A binder for this site on 2-dehydropantoate 2-reductase from Pseudomonadota faces a mixed surface. The helices expose hydrophobic side chains among lysines, arginines and carboxylates, and covering the former risks stripping water from the latter.

The target sequence is: MAQALRDGGLEVEATPDIRQAIWFKLWGNMTTNPVSALTGATADRIFDDPLVNAFCLRAMAEASAIGARIDCPIAQSGEERQAVGRKLGAFKTSMLQDVEAGRPIELDALVTAVHEIGAKLGLPTPNIDALLGLTRLMAGTRGLLPAATGR

The starting minibinder, 88 residues long, is: SLNLNFDKVVEEVYEVVDHPDVDPDLAKEVKRIVRESKTAREFLRSLSPEVYAQFTQALLEQMPPYGEKALLILAVLEQEVEILERNQ

A model of the two together, with the target as the first chain:
């Protein structure tokens, strides 16, 4: 929108839709990354397990409800998103790769952020809570939590 | 709000503005401000509206798959949610 208006001879300050882009990215990645880190499974195995798949879809629905409250509507269903991800086949997520390499994992930028925003808005997130708790405990017992550095 | 590793945030800011598509004048201004800042929140709030819009547009255009620039992305999200809450 802003770029097209510049062609009319007036400069309009670009206002990027960064919030929506970030939320869509979190929504699409917040389940497969930590679930793969917990289980060692590639993405296709996660989508094919009926209980794990149902859990992921419930967590994604919670994140979609949060997105609607912060003006970040998600038009795609969780099922549609998983179908896109399934085309990648036996894909190892970045978080699983970090676990396998013994590198710290970035839960705060993914699952914790969604959990905290949901809590602030008073929205129920039982599936996100379970995902965060399990993944954080696994990371803690394996020494994979980043060190906190205050500034 | 989350307590972020600011040294890592600074690295991620440099990754954004060192990208060859980024205007050198924007990169110079953003680097000056991040070096003067002590937290990600202070950094983002110190950007003028025009510089903030240009910086976040650059971040959006470079939006990687999961894992890259994760702390900066989180800091930007936190600021965007706070802006939204103040306007409601």
């Amino acid at each position: 929108m802003a770029q097209a208006l510049r062609d009319g001879g007036l400069e309009v300050e670009a206002t990027p839709d960064i919030r929506q882009a970030i939320w869509f990215k979190l929504w699409g990645n917040m389940t497969t990354n930590p679930v793969s880190a917990l289980t060692g499974a590639t993405a296709d195995r996660i989508f094919d397990d009926p209980l794990v798949n149902a859990f992921c879809l419930r967590a994604m629905a919670e994140a979609s409800a949060i997105g609607a409250r912060i003006d970040c509507p998600i038009a795609q269903s969780g099922e549609e998103r998983q179908a896109v991800g399934r085309k990648l086949g036996a894909f190892k997520t970045s978080m699983l790769q970090d676990v396998e390499a013994g590198r710290p994992i970035e839960l705060d930028a993914l699952v914790t952020a969604v959990h905290e925003i949901g809590a602030k808005l008073g929205l129920p997130t039982p599936n996100i809570d379970a995902l965060l708790g399990l993944t954080r405990l696994m990371a803690g017992t394996r020494g994979l939590l980043p060190a906190a550095t205050g500034r | 709000s989350l307590n972020l590793n600011f040294d890592k945030v600074v690295e991620e800011v440099y990754e954004v503005v060192d990208h060859p598509d980024v205007d050198p004048d924007l990169a110079k201004e953003v680097k000056r401000i991040v070096r003067e800042s002590k937290t990600a929140r202070e950094f983002l709030r110190s950007l003028s509206p025009e510089v903030y819009a240009q910086f976040t547009q650059a971040l959006l255009e470079q939006m990687p798959p999961y894992g890259e620039k994760a702390l900066l992305i989180l800091a930007v999200l936190e600021q965007e949610v706070e802006i939204l809450e103040r306007n409601q």

All structures and binding effects here are computed, not measured. At the start, binder helices 4 and 5 lie against target I18 and I22, and the loop between them reaches target K25 and S94. Each trial mutates the baseline, the best binder so far. Residues belong to the binder unless labelled as the target's.

Trial 1 makes K69M+I73E, and computed binding goes down sharply. Loop residue K69 has no stable contact beforehand, while I73 in helix 5 rests on target I22. Putting a charge against that hydrocarbon may be costly here, but the variant has no reliable pose from which to judge either mutation.

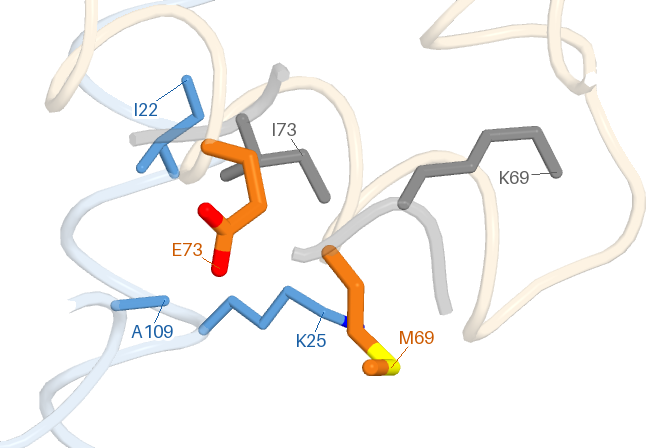
K69M+I73E is overlaid on the baseline pose, with old side chains gray, new ones orange, and target I22, K25 and A109 blue. Dashes in these pictures mark polar contacts in a single prediction; some don't hold up in repeat predictions, and the text doesn't count them.

Trial 2, K69M+I73E+L84W, is predicted to bind far more weakly than the baseline. L84, late in helix 5, touches target R19 and I70. A larger ring there does not rescue the other two mutations, and the binder's placement is again uncertain.

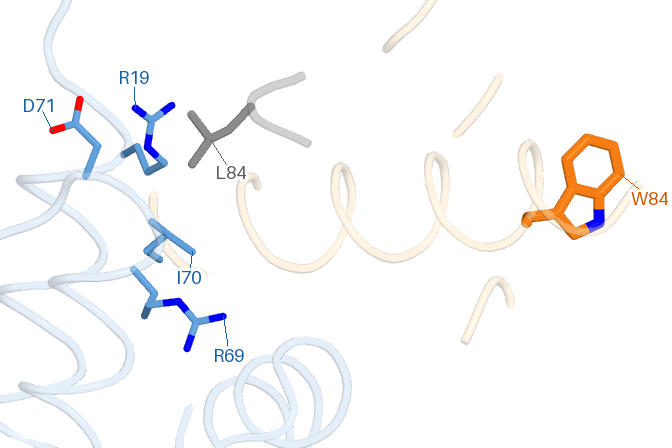
L84W is overlaid on the baseline pose beside target R19, R69, I70 and D71.

With S37A+R45E+P64D in trial 3, computed binding goes down. Positions 37 (a loop) and 45 (helix 3) make no lasting contact before or after. Loop residue P64 has a backbone hydrogen bond to target K25 that D64 lacks. The binder shifts and Y66 leaves target M95 and L110, perhaps because proline's rigid ring no longer restrains the loop.

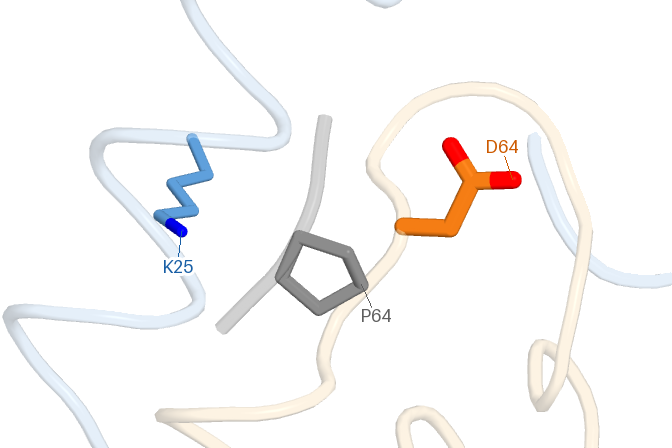
P64D is shown with target K25.

Trial 4 introduces A53I, which is predicted to bind more weakly. A53 in helix 4 has no steady partner on the target, and the variant cannot be placed reliably, so contacts do not explain the loss.

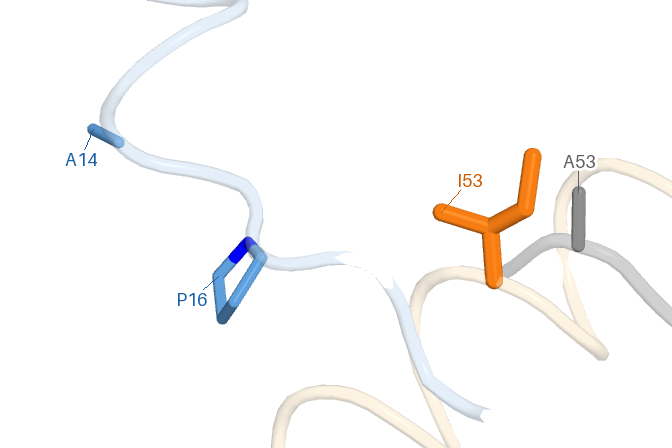
A53I is shown with target A14 and P16.

In trial 5, V76I leaves computed binding essentially unchanged. Either side chain at this helix 5 position touches target I18 and I22, so the extra carbon seems to add little. The starting design remains the baseline.

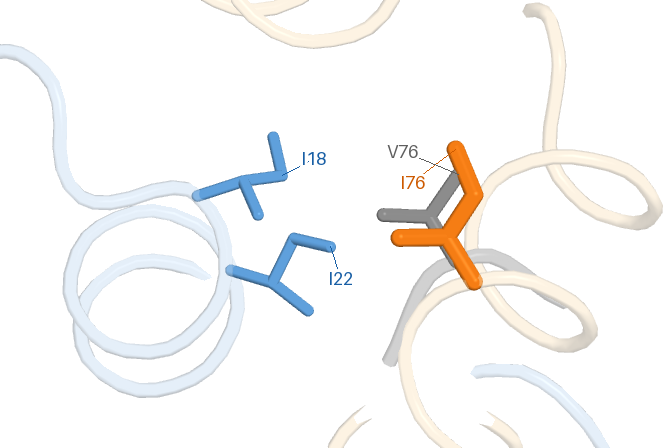
V76I is shown with target I18 and I22.

Trial 6 combines E36K+P64D+I73E, and computed binding goes up sharply, making this the baseline. E73 keeps the contact with target I22 and adds a salt bridge to target K25. Glutamate plausibly suits this boundary, offering methylenes to one neighbor and charge to the other. D64 retains the backbone bond to target K25 this time, while position 36 in helix 2 stays off the interface. The pose shifts, bringing P65 and Y66 onto target F24. Both P64D and I73E appear in earlier losses, so their value apparently depends on their company.

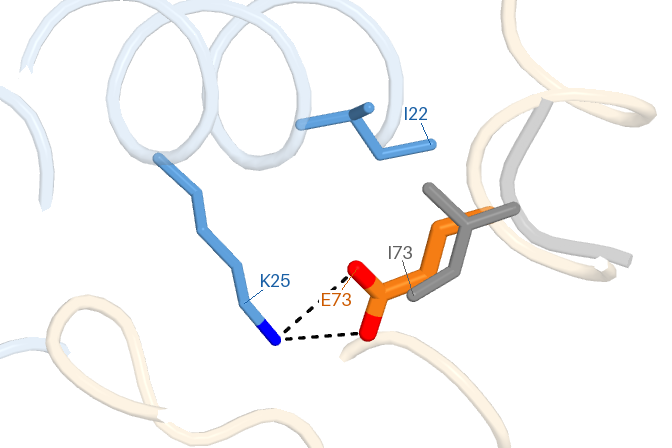
I73E is shown with target I22 and K25.

Trial 7, L77R+L84H, is predicted to bind much more weakly. In helix 5, L77 sits among target I22, W23 and I117, and L84 meets target I70. No dependable pose emerges, probably because polar groups suit these hydrophobic partners poorly, though the two effects cannot be separated.

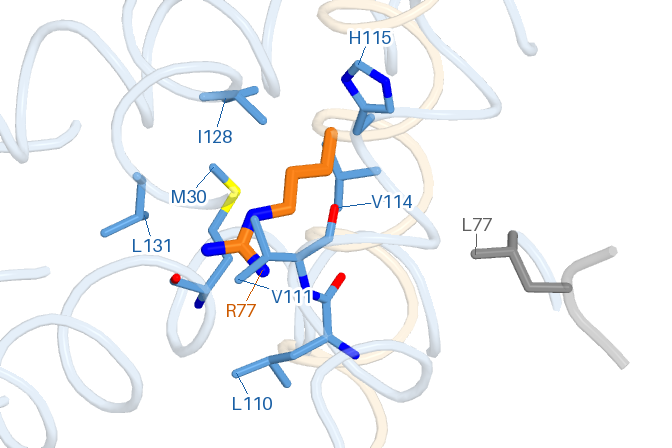
L77R is overlaid on the baseline pose, with target residues including M30, L110, V111 and V114.

For L59E+K69M in trial 8, computed binding goes down steeply. L59 in helix 4 covers target I18, while K69 now hydrogen-bonds to target S94 and touches target A109 and L110. The pair puts charge at a hydrophobic contact and removes a hydrogen-bond donor. Either could matter, and there is no trustworthy pose to consult.

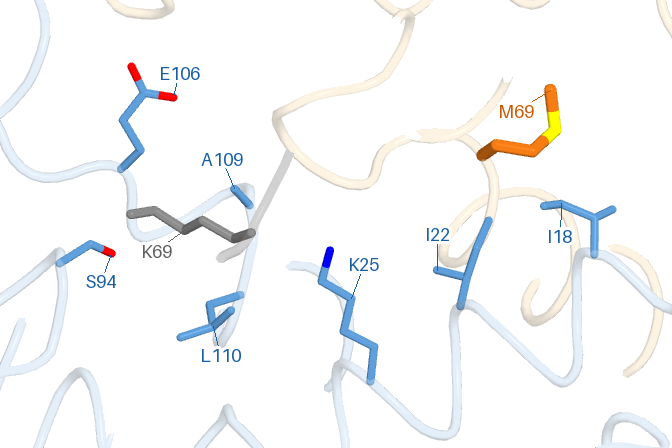
K69M is overlaid on the baseline pose, with target residues including K25, S94, A109 and L110.

Trial 9 makes E68L+L74M+V76L, and the variant is predicted to bind far more weakly. Loop residue E68 hydrogen-bonds to target S94 and has a backbone bond to target K25, whereas L68 only grazes the serine. In helix 5, M74 keeps leucine's partners, but L76 nearly loses target I22. The binder shifts, and the lost polar anchoring of the loop is a likely contributor.

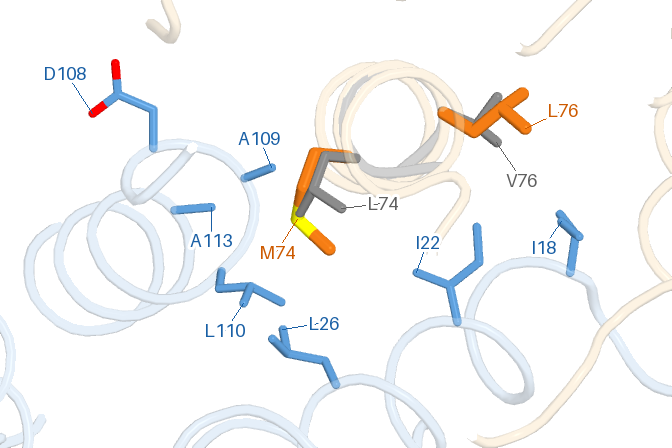
L74M+V76L is shown with target residues including I22, L26, A109 and A113.

In trial 10, K8M+E73M+E78M sends computed binding far down. Position 8 in helix 1 has no stable contact either way. In helix 5, M78 removes a negative charge near target E116 and touches target I117, which looks helpful. However, M73 keeps only target I22, and the shifted pose loses D64's backbone bond, suggesting that the hold on target K25 matters more.

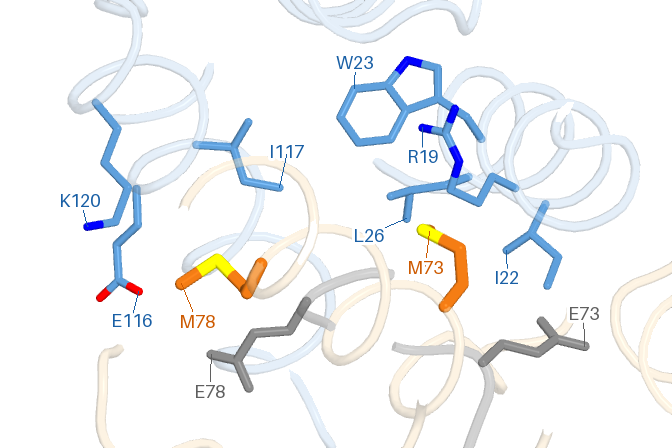
E73M+E78M is shown with target residues including I22, E116 and I117.

Trial 11, D64N+L71F+E73I, is predicted to bind much more weakly. N64 loses the backbone bond to target K25, and I73 loses the salt bridge while only brushing target I22. F71 in helix 5 keeps target E106 but not target A109. Again the binder moves, and releasing that lysine is a plausible cause.

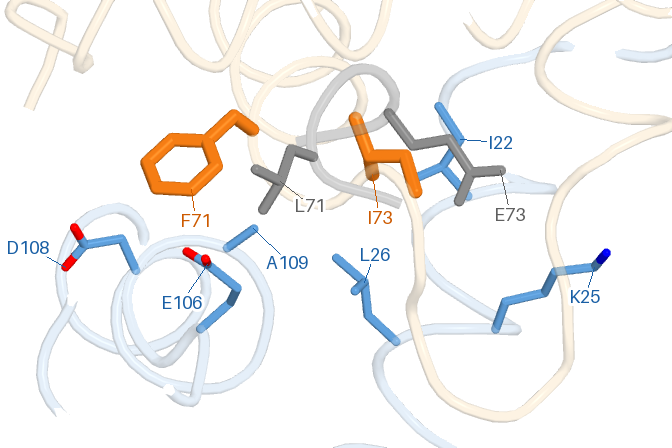
L71F+E73I is shown with target residues including I22, K25, E106 and A109.

Trial 12, Y66M+K69M, is predicted to bind more tightly and becomes the baseline. M66 keeps target R81 and V84 but gives up target F24. M69 trades the hydrogen bond to target S94 for packing against target K25, L26 and N29, retaining target L110. A flexible, neutral chain may fit beside the target's lysine better than another positive charge. Since K69M also appears in large losses, the credit belongs to the pair.

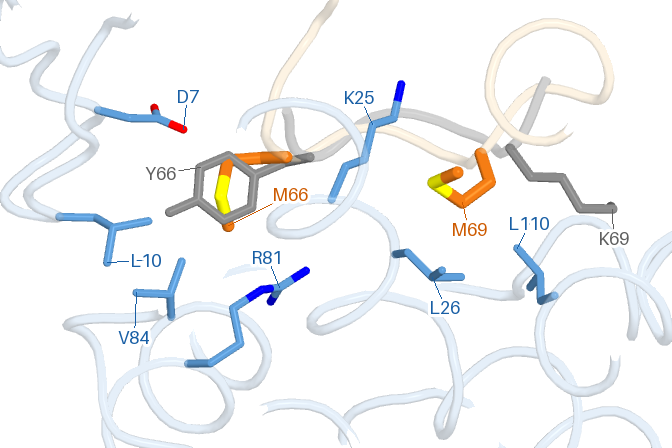
Y66M+K69M is shown with target residues including K25, L26, R81, V84 and L110.

With L84W alone in trial 13, computed binding goes up, and the mutation joins the baseline. Where leucine touches only target I70, tryptophan also reaches target R19, R69 and L121 and hydrogen-bonds to target D71. Its broad ring and NH donor apparently outweigh the loss of E80's salt bridge to target R19. In trial 2, the accompanying mutations may have masked this benefit.

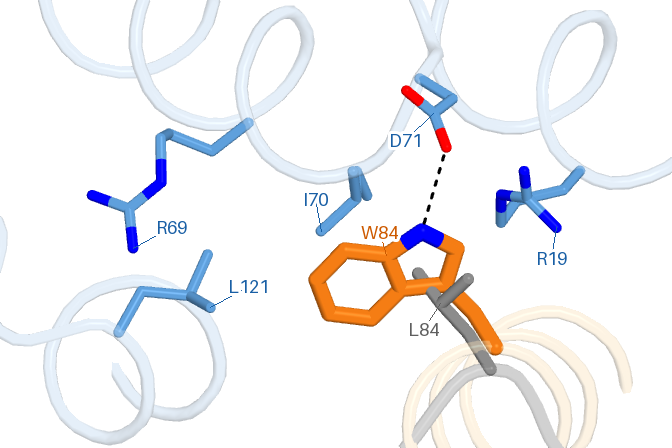
L84W is shown with target R19, R69, I70, D71 and L121.

Trial 14 introduces D64W+V81I, and computed binding goes down. W64 preserves the backbone bond to target K25, and I81 in helix 5 adds target R19 to valine's contact with target I117. Yet L77 loses target I117 and W84 loses target L121, so added bulk may disturb neighbors that already fit.

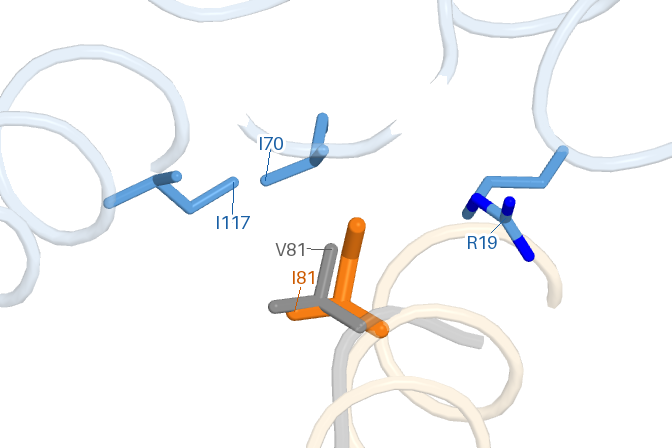
V81I is shown with target R19, I70 and I117.

In trial 15, L4D+M69V+W84L is predicted to bind more weakly. Position 4, in the N-terminal loop, only skims the target in either form. V69 no longer reaches target N29 or L110, and L84 retains only target I70. The pose shifts, and the shorter side chains probably leave useful surface uncovered.

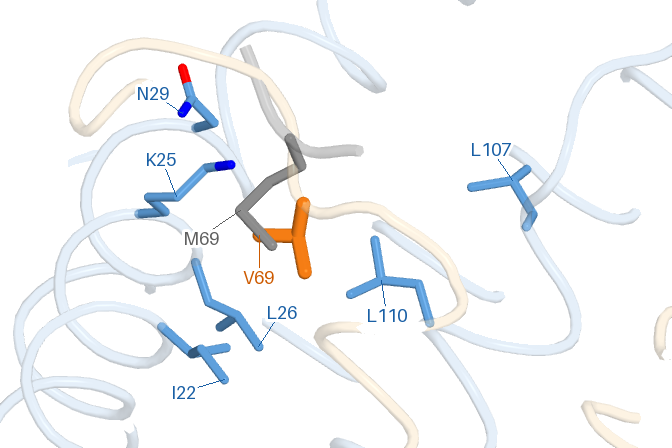
M69V is shown with target residues including K25, L26, N29 and L110.

Trial 16 makes L60Y, and computed binding holds about level, so the baseline stands. This helix 4 position keeps target I18 and exchanges target T15 and D17 for target P16 and A21, while T56 loses target I18. The ring seems merely to redistribute contact.

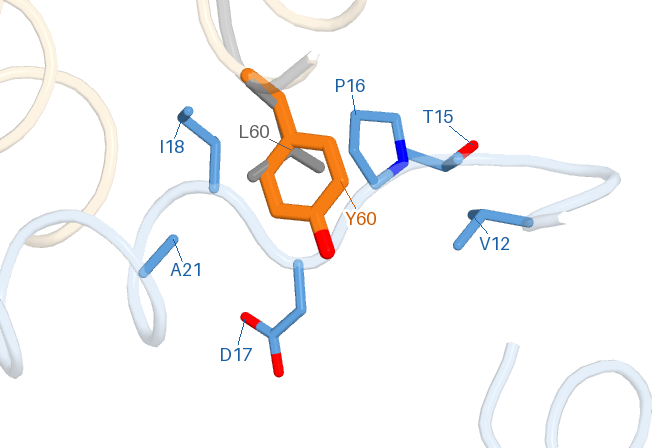
L60Y is shown with target residues including T15, P16, D17, I18 and A21.

The best design carries E36K+P64D+Y66M+K69M+I73E+L84W and is predicted to bind far more tightly than the start.

Its sequence is: SLNLNFDKVVEEVYEVVDHPDVDPDLAKEVKRIVRKSKTAREFLRSLSPEVYAQFTQALLEQMDPMGEMALLELAVLEQEVEIWERNQ

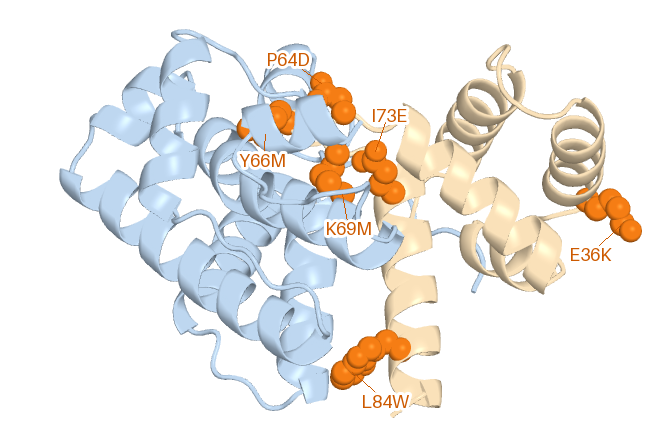
The final complex has the target in pale blue, the binder in pale orange, and side chains that differ from the start as orange spheres.

For this target, the predictions favor a hydrophobic center with well-placed polar groups around it. L59 and L60 cover target I18, and L77 lies among target I22, W23 and I117. Position 84 favors tryptophan, the only gain traced to a single mutation. In the combinations tried, the best models use glutamate at 73 to pair with target K25, glutamate at 68 to hydrogen-bond to target S94, and methionines at 66 and 69, in a loop that keeps its backbone bonds to target K25.

The predictions disfavor combinations that put charge at 59 or 77, remove those glutamates, or shorten 69 and 84. Extra bulk brings no computed gain at 60 or 76 and accompanies losses at 53 and 81. Mutations at 64, 69 and 73 appear in both gains and losses, so they are best judged together with their neighbors.